An aspartate on a helix of the target, a SiaC family regulatory phosphoprotein domain-containing protein from the Bacteroidota/Chlorobiota group, takes hydrogen bonds from three residues of the starting nanobody. All structures and binding effects described here are computed predictions, and none has been measured.

Target sequence: MESLKIEKTLNTPFVHLDPDTGKLEIKGRSVPENPLEFYTPINDWLERFKAQAAERVLSLDVELEYFNTSSSKCLLDVFKKIAQLKASGAAVEINWWCEEFDDDMIEAGKDYQDLLENITFNIRIIAEQ

Starting nanobody: QVQLQESGGGLVQAGGSLRLSCAASGRTSSIKAIGWFRQAPGKEREFVATVSWGGTIFVYADFVKGRFTLSRDNAKNMVYLQMNSLKPEDTAVYYCGAFLSLSGLVTVEGADYWGQGTQVTVSS

Co-folded model of the target and the binder:
């Protein structure tokens, strides 16, 4: 199965889903005009990955400087797909990366963490220099 | 063990605005999300909008088209539905529902607790 790579734009994040390493990354800014269209390939990729999920180790790193309300549900759907890979036999974790003083992003991470009770969801602080 | 109380309904002319409130009490620490639903006479209750208890995740029905906005007052256990550009077809009883789990956040069947509803009437 091939990797999924989506280049960053002003309104959409960089995405890299690597089936060989199990390293999954979403980074940048999420304010897509059509959020369903942007996130569907990501969810489709994760659904297809179920066939090889058994005994795999997966790590999703999310580092968003901003996301809009329409992206908030799409992100939850991505995280639910990651949780389904755990049910298929993968060891999974999600890392939510936040700037140290970005209180809004830290609180958003806590909200997802509280909702996703059956998955390892880590809030990671990027220290300001 | 969760109680929900809606308020803010009333009669308004088309094009007008109303702000609905949903007050949650009881074991509110168990709530994962609060949703708004509506039921017009002779129709099934339908999804309008849901916000996560933490206030980050928002889901809106397609018919809303940006006319309604959810917000949450974390300190007061309140969820608000600001309804703008109201149309006669928005006439319904509006209910808030509390969700204790992620499944069914946009469905009547997924809500664990309901308020008694508040009537919204939009005249043409």

Residues are numbered sequentially along each chain, not by an antibody scheme. The aspartate is target Asp111, and its partners are Ser52, Gly55 and Thr56 in the binder's CDR2 loop. The same loop runs past target Thr69, Ser72 and Lys73, while CDR1 reaches Asp114 and CDR3 rests against Lys80 and Leu115. Each mutant is made from the running best and compared with it.

## Gly54Met

What happens when Gly54Met puts a long, flexible side chain into CDR2?

Prediction: The mutation is predicted to destabilize the complex greatly, and the starting design stays. Binder Gly54 only grazes target Asp111, yet with methionine there the nanobody has no reliable modelled position. The turn may lack room for a side chain, or may need backbone angles that glycine adopts most easily.

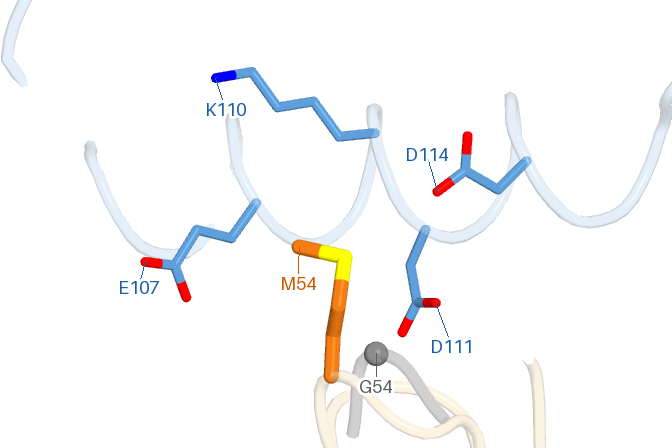
Gly54Met, with the old residue in gray, the new one in orange, and target Glu107, Lys110, Asp111 and Asp114 in blue. The close-ups each come from a single predicted structure, whose polar contacts are dashed; only those that persist from model to model count as bonds in the text.

## Ile57Val

Does trimming one carbon from CDR2, with Ile57Val, matter?

Prediction: The modelled stability is about unchanged, so the mutation is not kept. Binder Ile57 lies against target Ser72, Tyr112 and Leu115, whereas valine meets Leu76 and Tyr112. Nearby, binder Ser52 gains contact with Leu115, Thr56 with Tyr112, and the Gly54 backbone bonds to Asp111. These adjustments may offset the smaller side chain.

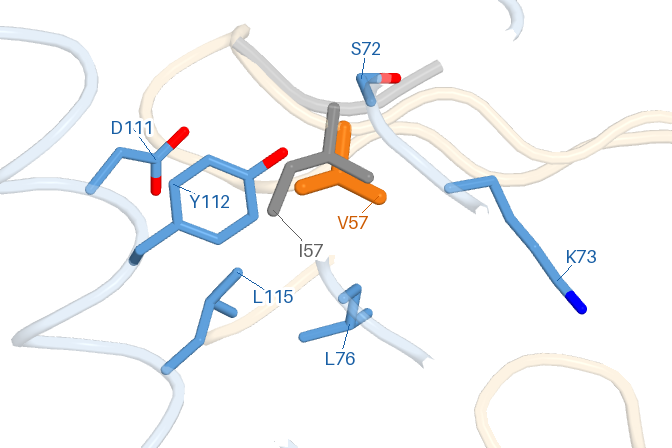
Ile57Val among target Ser72, Lys73, Leu76, Asp111, Tyr112 and Leu115.

## Gly54Trp

How does the CDR2 turn respond to the aromatic ring of Gly54Trp?

Prediction: Tryptophan is expected to destabilize the complex severely, and it is dropped. The glycine's light touch on target Asp111 gives way to an uncertain docking. Since flexible methionine and rigid tryptophan fare alike, the trouble probably lies in replacing glycine with something bulky.

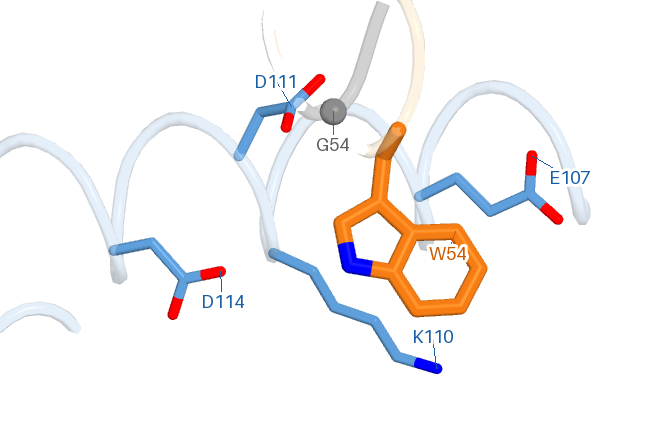
Gly54Trp beside target Glu107, Lys110, Asp111 and Asp114.

## Gly55Ser

What does Gly55Ser, a small polar addition at the neighbouring glycine, do?

Prediction: It is predicted to destabilize the complex greatly, leaving the starting design ahead. Binder Gly55 hydrogen-bonds to target Asp111 through its backbone, and the serine mutant cannot be placed with confidence. Even a small side chain may bend the turn away from the shape that presents this bond.

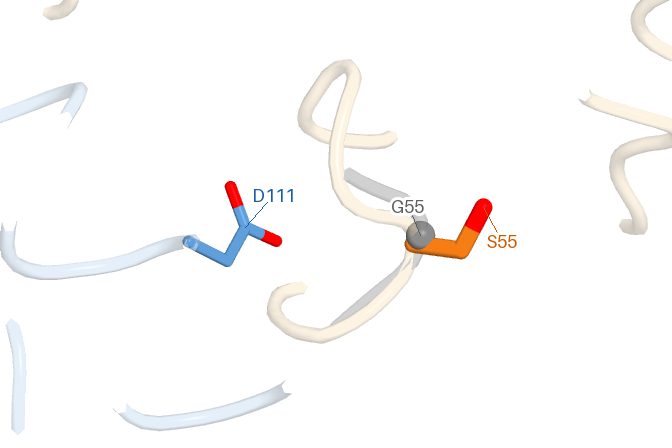
Gly55Ser, laid onto the earlier design's pose, with target Asp111.

## Leu102Asn

What follows when Leu102Asn exchanges a hydrophobic CDR3 side chain for an amide of similar size?

Prediction: Asparagine is predicted to stabilize the complex, and this mutant becomes the running best. Leucine simply rests against target Lys80 and Leu115. Asparagine keeps both contacts and adds hydrogen bonds, from its backbone to Lys80 and from its side chain to the Leu115 backbone. An amide plausibly suits this spot because backbone groups at the end of a helix often lack partners. Elsewhere, binder Gly54 gains a backbone bond to target Asp111, and Ile57 trades contact with Leu115 for Asp111.

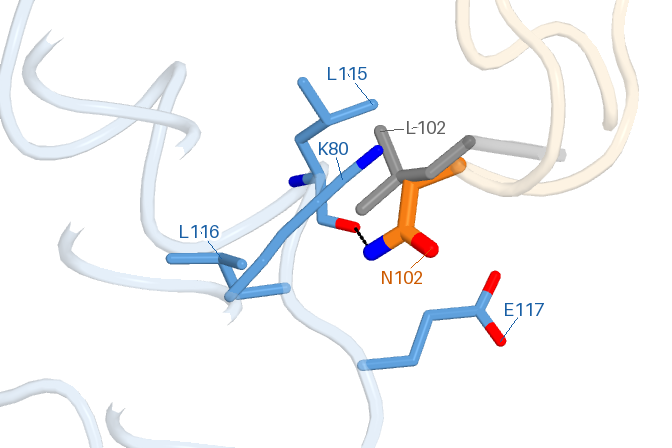
Leu102Asn with target Lys80, Leu115, Leu116 and Glu117.

## Trp53His + Ile57Thr

How does a more polar CDR2, made by Trp53His + Ile57Thr, fare?

Prediction: Together the mutations are predicted to destabilize the complex, and neither is kept. Binder Trp53 only brushes target Asp111, and histidine finds no lasting partner. The nanobody docks differently, with Thr57 against target Ile123 instead of the Ser72, Asp111 and Tyr112 that isoleucine meets. Losing a hydrophobic group beside Tyr112 could be the cause, but the two effects cannot be separated.

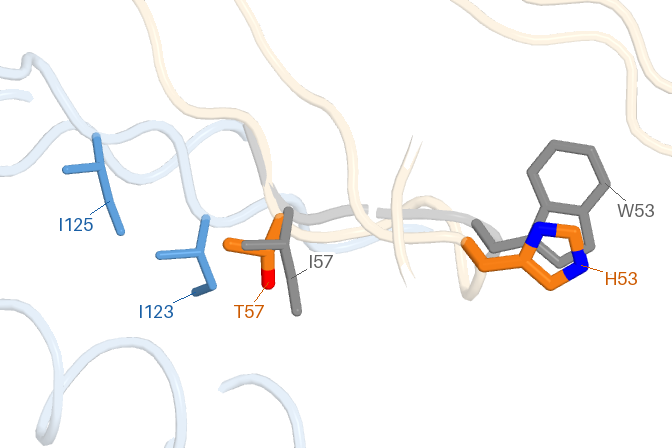
Trp53His + Ile57Thr, with the old binder laid onto the new pose, near target Ile123 and Ile125.

## Gly55Arg + Asn102Phe

What if Gly55Arg + Asn102Phe enlarges one residue in CDR2 and another in CDR3?

Prediction: The pair is expected to destabilize the complex sharply, so the running best stands. No dependable docking emerges once both hydrogen-bonding residues are replaced: Gly55, which bonds to target Asp111, and Asn102, which bonds to target Lys80 and Leu115. Given the result with serine at position 55, arginine could be enough to explain this, and phenylalanine's share is unknown.

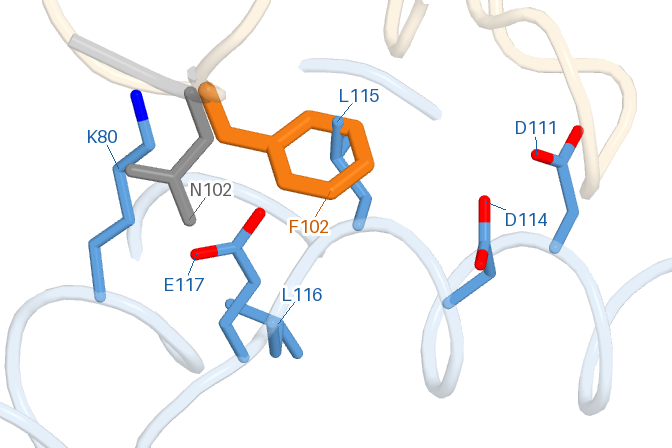
Asn102Phe, laid onto the earlier design's pose, with target Lys80, Asp111, Asp114, Leu115, Leu116 and Glu117.

## Ser52Lys

What is the effect of a positive charge in CDR2, introduced by Ser52Lys?

Prediction: Lysine is predicted to destabilize the complex greatly and is discarded. Binder Ser52 hydrogen-bonds to target Asp111, while the mutant has no well-defined binding mode. Lysine can pair with aspartate in principle, but it is probably too long for a gap that a short hydroxyl side chain already spans.

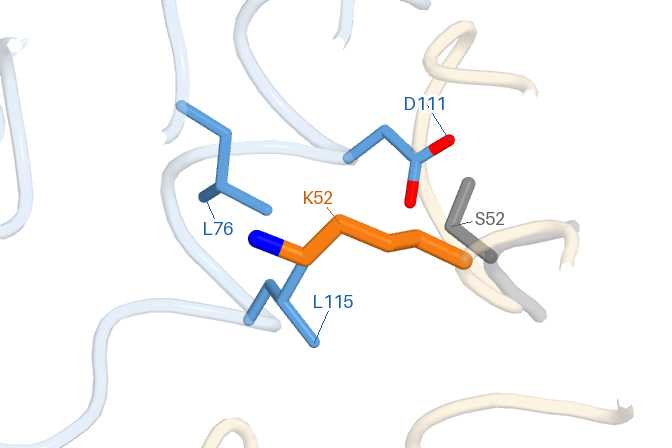
Ser52Lys, laid onto the earlier design's pose, with target Leu76, Asp111 and Leu115.

## Ile34Leu

Does moving a side-chain branch in CDR1, with Ile34Leu, make a difference?

Prediction: The computed stability stays much the same, and isoleucine is retained. Neither residue holds a contact with the target, which fits the neutral result. Binder Thr56 gains contact with target Phe67 while Ile57 loses Ser72 and Asp111, with no evident net effect.

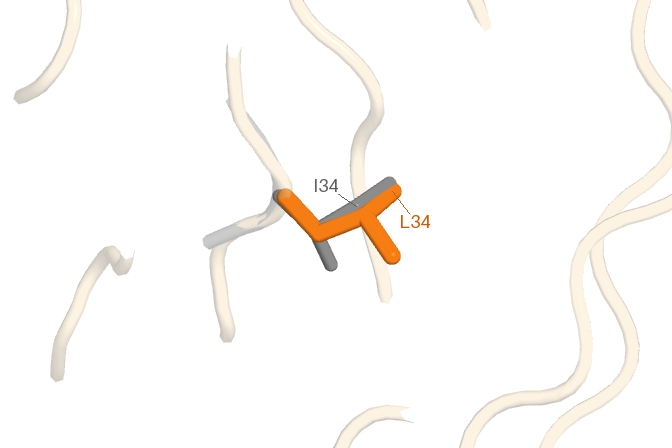
Ile34Leu, with no target residue close enough to be drawn.

## Ile57Asp

How does CDR2 respond to the negative charge of Ile57Asp?

Prediction: This mutation is predicted to destabilize the complex severely and is not carried forward. Binder Ile57 sits against target Ser72, Asp111 and Tyr112, and with aspartate the docking becomes unreliable. A carboxylate here would likely give up nonpolar contact with the tyrosine ring and be repelled by Asp111.

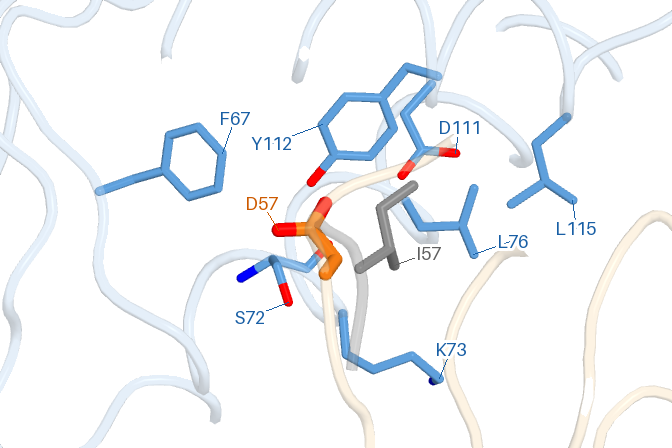
Ile57Asp, laid onto the earlier design's pose, with target Phe67, Ser72, Lys73, Leu76, Asp111, Tyr112 and Leu115.

## Leu105Ile

What comes of Leu105Ile, which changes the shape of a CDR3 side chain but not its size?

Prediction: The swap is expected to destabilize the complex, so leucine stays. Binder Leu105 leans on target Leu115, whereas isoleucine only skims Leu76. Branching closer to the backbone seems to cost the reach needed for that hydrophobic contact, and a new contact between binder Thr56 and target Phe67 does not make up for it.

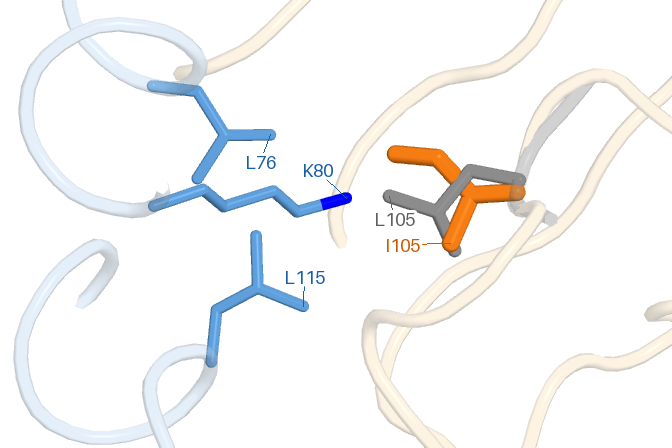
Leu105Ile near target Leu76, Lys80 and Leu115.

## Ile57Val + Asp112Ala

What happens when Ile57Val + Asp112Ala combines the shorter CDR2 side chain with removal of a charge from the binder's CDR3?

Prediction: The combination is predicted to stabilize the complex, and both mutations join Leu102Asn in the running best. Valine keeps isoleucine's contact with target Tyr112 and meets Lys73 in place of Ser72 and Asp111. Binder Ser52 gains contact with target Leu115, and Thr56 with Phe67 and Tyr112, suggesting a closer fit for CDR2. Binder position 112 has no lasting target contact as either aspartate or alanine. Ile57Val alone is neutral in the starting design, so Asp112Ala may contribute, but no mutant isolates it.

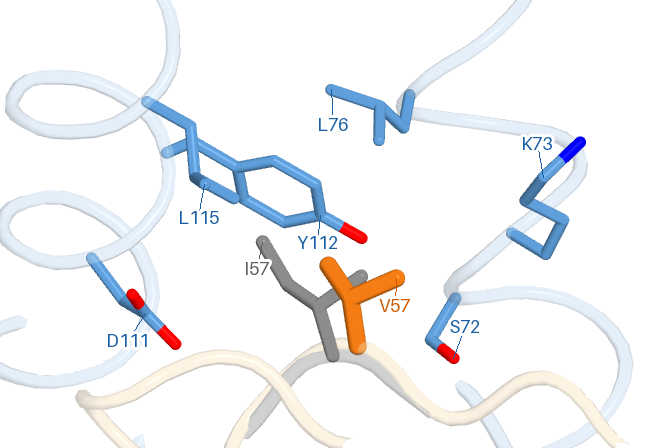
Ile57Val with target Ser72, Lys73, Leu76, Asp111, Tyr112 and Leu115.

## Ser52Arg

How does Ser52Arg, which brings a guanidinium group into CDR2, fare?

Prediction: Arginine is predicted to destabilize the complex greatly, and the running best is unchanged. Binder Ser52 now both bonds to target Asp111 and touches Leu115, while the mutant finds no convincing placement. As with lysine, excess length probably outweighs the complementary charge.

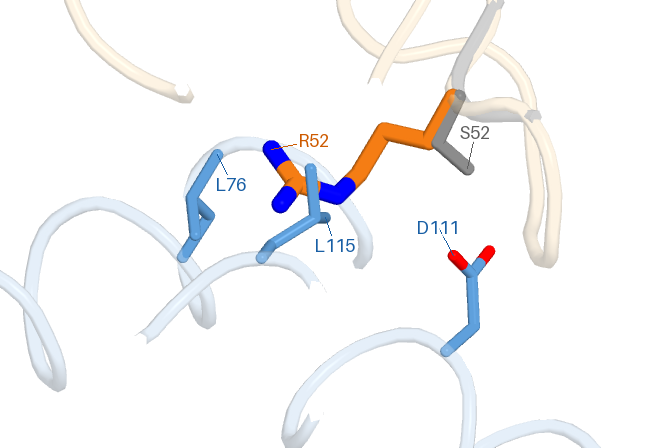
Ser52Arg, laid onto the earlier design's pose, with target Leu76, Asp111 and Leu115.

## Thr56Glu + Asn102Phe

What results from Thr56Glu + Asn102Phe, an acid in CDR2 and an aromatic ring in CDR3?

Prediction: These mutations are expected to destabilize the complex severely, and both are dropped. Binder Thr56 nestles among target Phe67, Ala108, Asp111 and Tyr112 and hydrogen-bonds to Ser72 and Asp111, while Asn102 bonds to Lys80 and Leu115. The mutant cannot be docked reliably. Glutamate may crowd the site and repel Asp111, and phenylalanine cannot supply the amide's bond, but neither is tested alone.

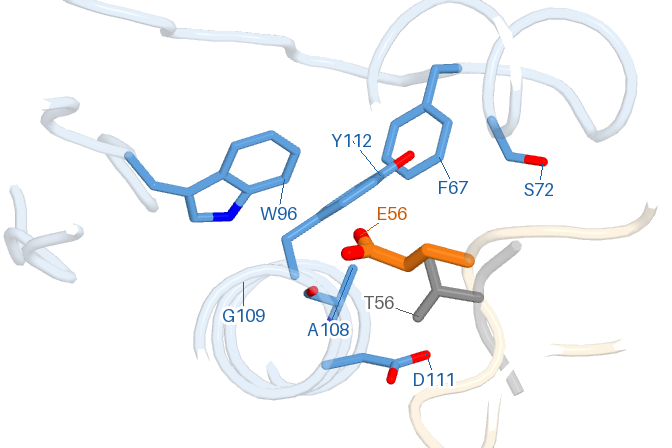
Thr56Glu, laid onto the earlier design's pose, with target Phe67, Ser72, Trp96, Ala108, Gly109, Asp111 and Tyr112.

## Val106Asp

What does Val106Asp do by making a hydrophobic CDR3 residue acidic?

Prediction: Aspartate is predicted to stabilize the complex and is carried into the new running best. Neither valine nor aspartate keeps a steady hold on the target, so the contacts do not explain the gain.

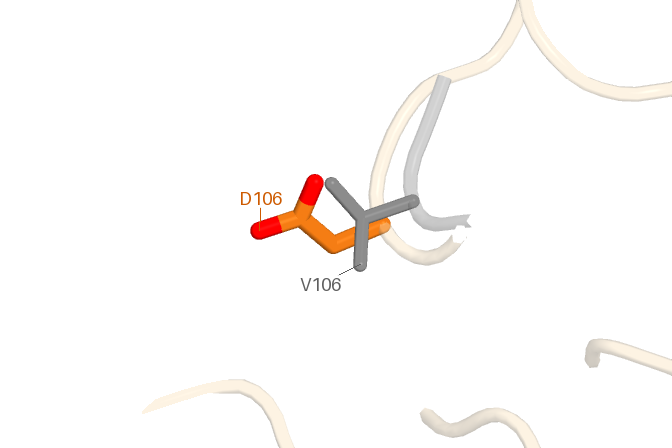
Val106Asp, with no target residue near enough to be drawn.

## Gly54Val

How does the CDR2 turn take the compact, branched side chain of Gly54Val?

Prediction: Valine is predicted to destabilize the complex greatly, so glycine remains. The backbone hydrogen bond from binder Gly54 to target Asp111 is replaced by simple packing, and binder Lys32 loses its bond to the Asp114 backbone. Together with methionine and tryptophan, this suggests that the turn depends on glycine's small size or conformational freedom.

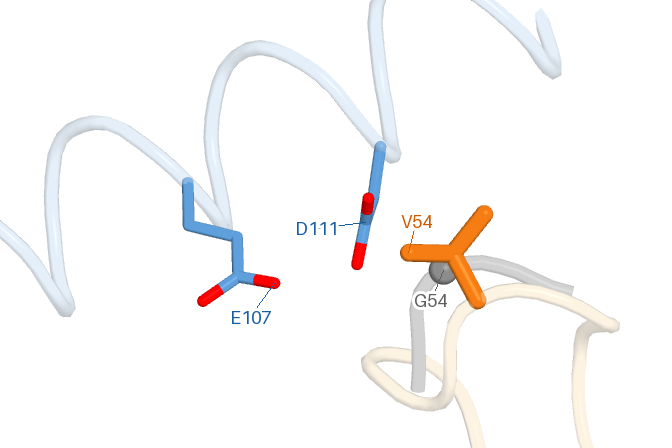
Gly54Val beside target Glu107 and Asp111.

## Asn102Gln

Does lengthening the CDR3 amide by one carbon, with Asn102Gln, change anything?

Prediction: The longer amide is expected to destabilize the complex and is not kept. Glutamine still touches target Lys80 and Leu115 and bonds to Lys80 through its side chain, but the backbone bond to Lys80 and the bond to the Leu115 backbone are gone. Binder Val57 gains contact with target Leu76. Asparagine's length apparently positions the amide better.

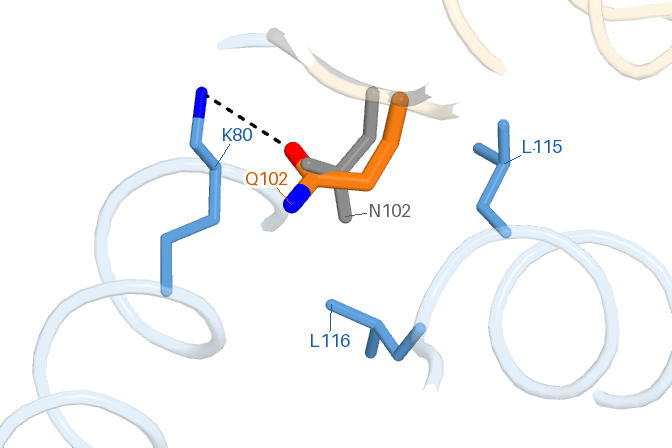
Asn102Gln with target Lys80, Leu115 and Leu116.

## The best design

The overall best carries Ile57Val + Leu102Asn + Val106Asp + Asp112Ala. Together these mutations are predicted to stabilize the complex greatly relative to the start, and the interface is modelled with confidence.

Final nanobody: QVQLQESGGGLVQAGGSLRLSCAASGRTSSIKAIGWFRQAPGKEREFVATVSWGGTVFVYADFVKGRFTLSRDNAKNMVYLQMNSLKPEDTAVYYCGAFLSNSGLDTVEGAAYWGQGTQVTVSS

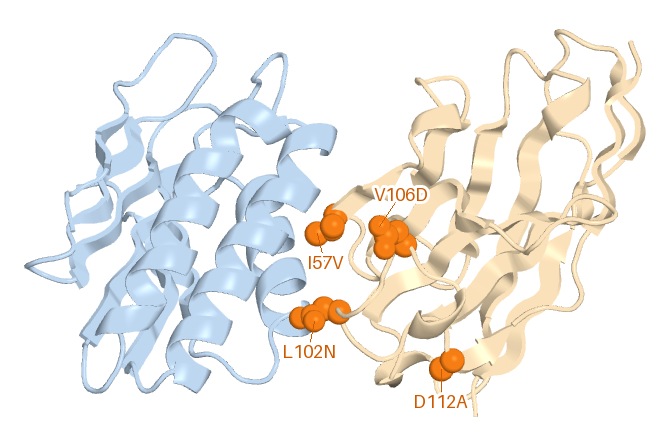
The whole final complex, with the target in pale blue, the binder in pale orange, and side chains that differ from the start as orange spheres.

## What does this target want from a binder?

The predictions favor a compact CDR2 turn that surrounds target Asp111 with hydrogen bonds, using short hydroxyl side chains at binder positions 52 and 56 and glycines at 54 and 55. Position 57 does best with valine or isoleucine against target Tyr112. Binder Phe58 meets target Thr69 and Ser72, Val59 meets Lys73, and Lys32 forms a salt bridge with Asp114, though alternatives at these three positions are untested.

In CDR3, the predictions favor asparagine at 102, bonding to target Lys80 and the Leu115 backbone, and leucine over isoleucine at 105. Aspartate at 106 is also favored, despite having no steady target contact. They argue against replacing either glycine of the turn, placing long basic residues at 52, putting an acid at 57 and lengthening the amide at 102.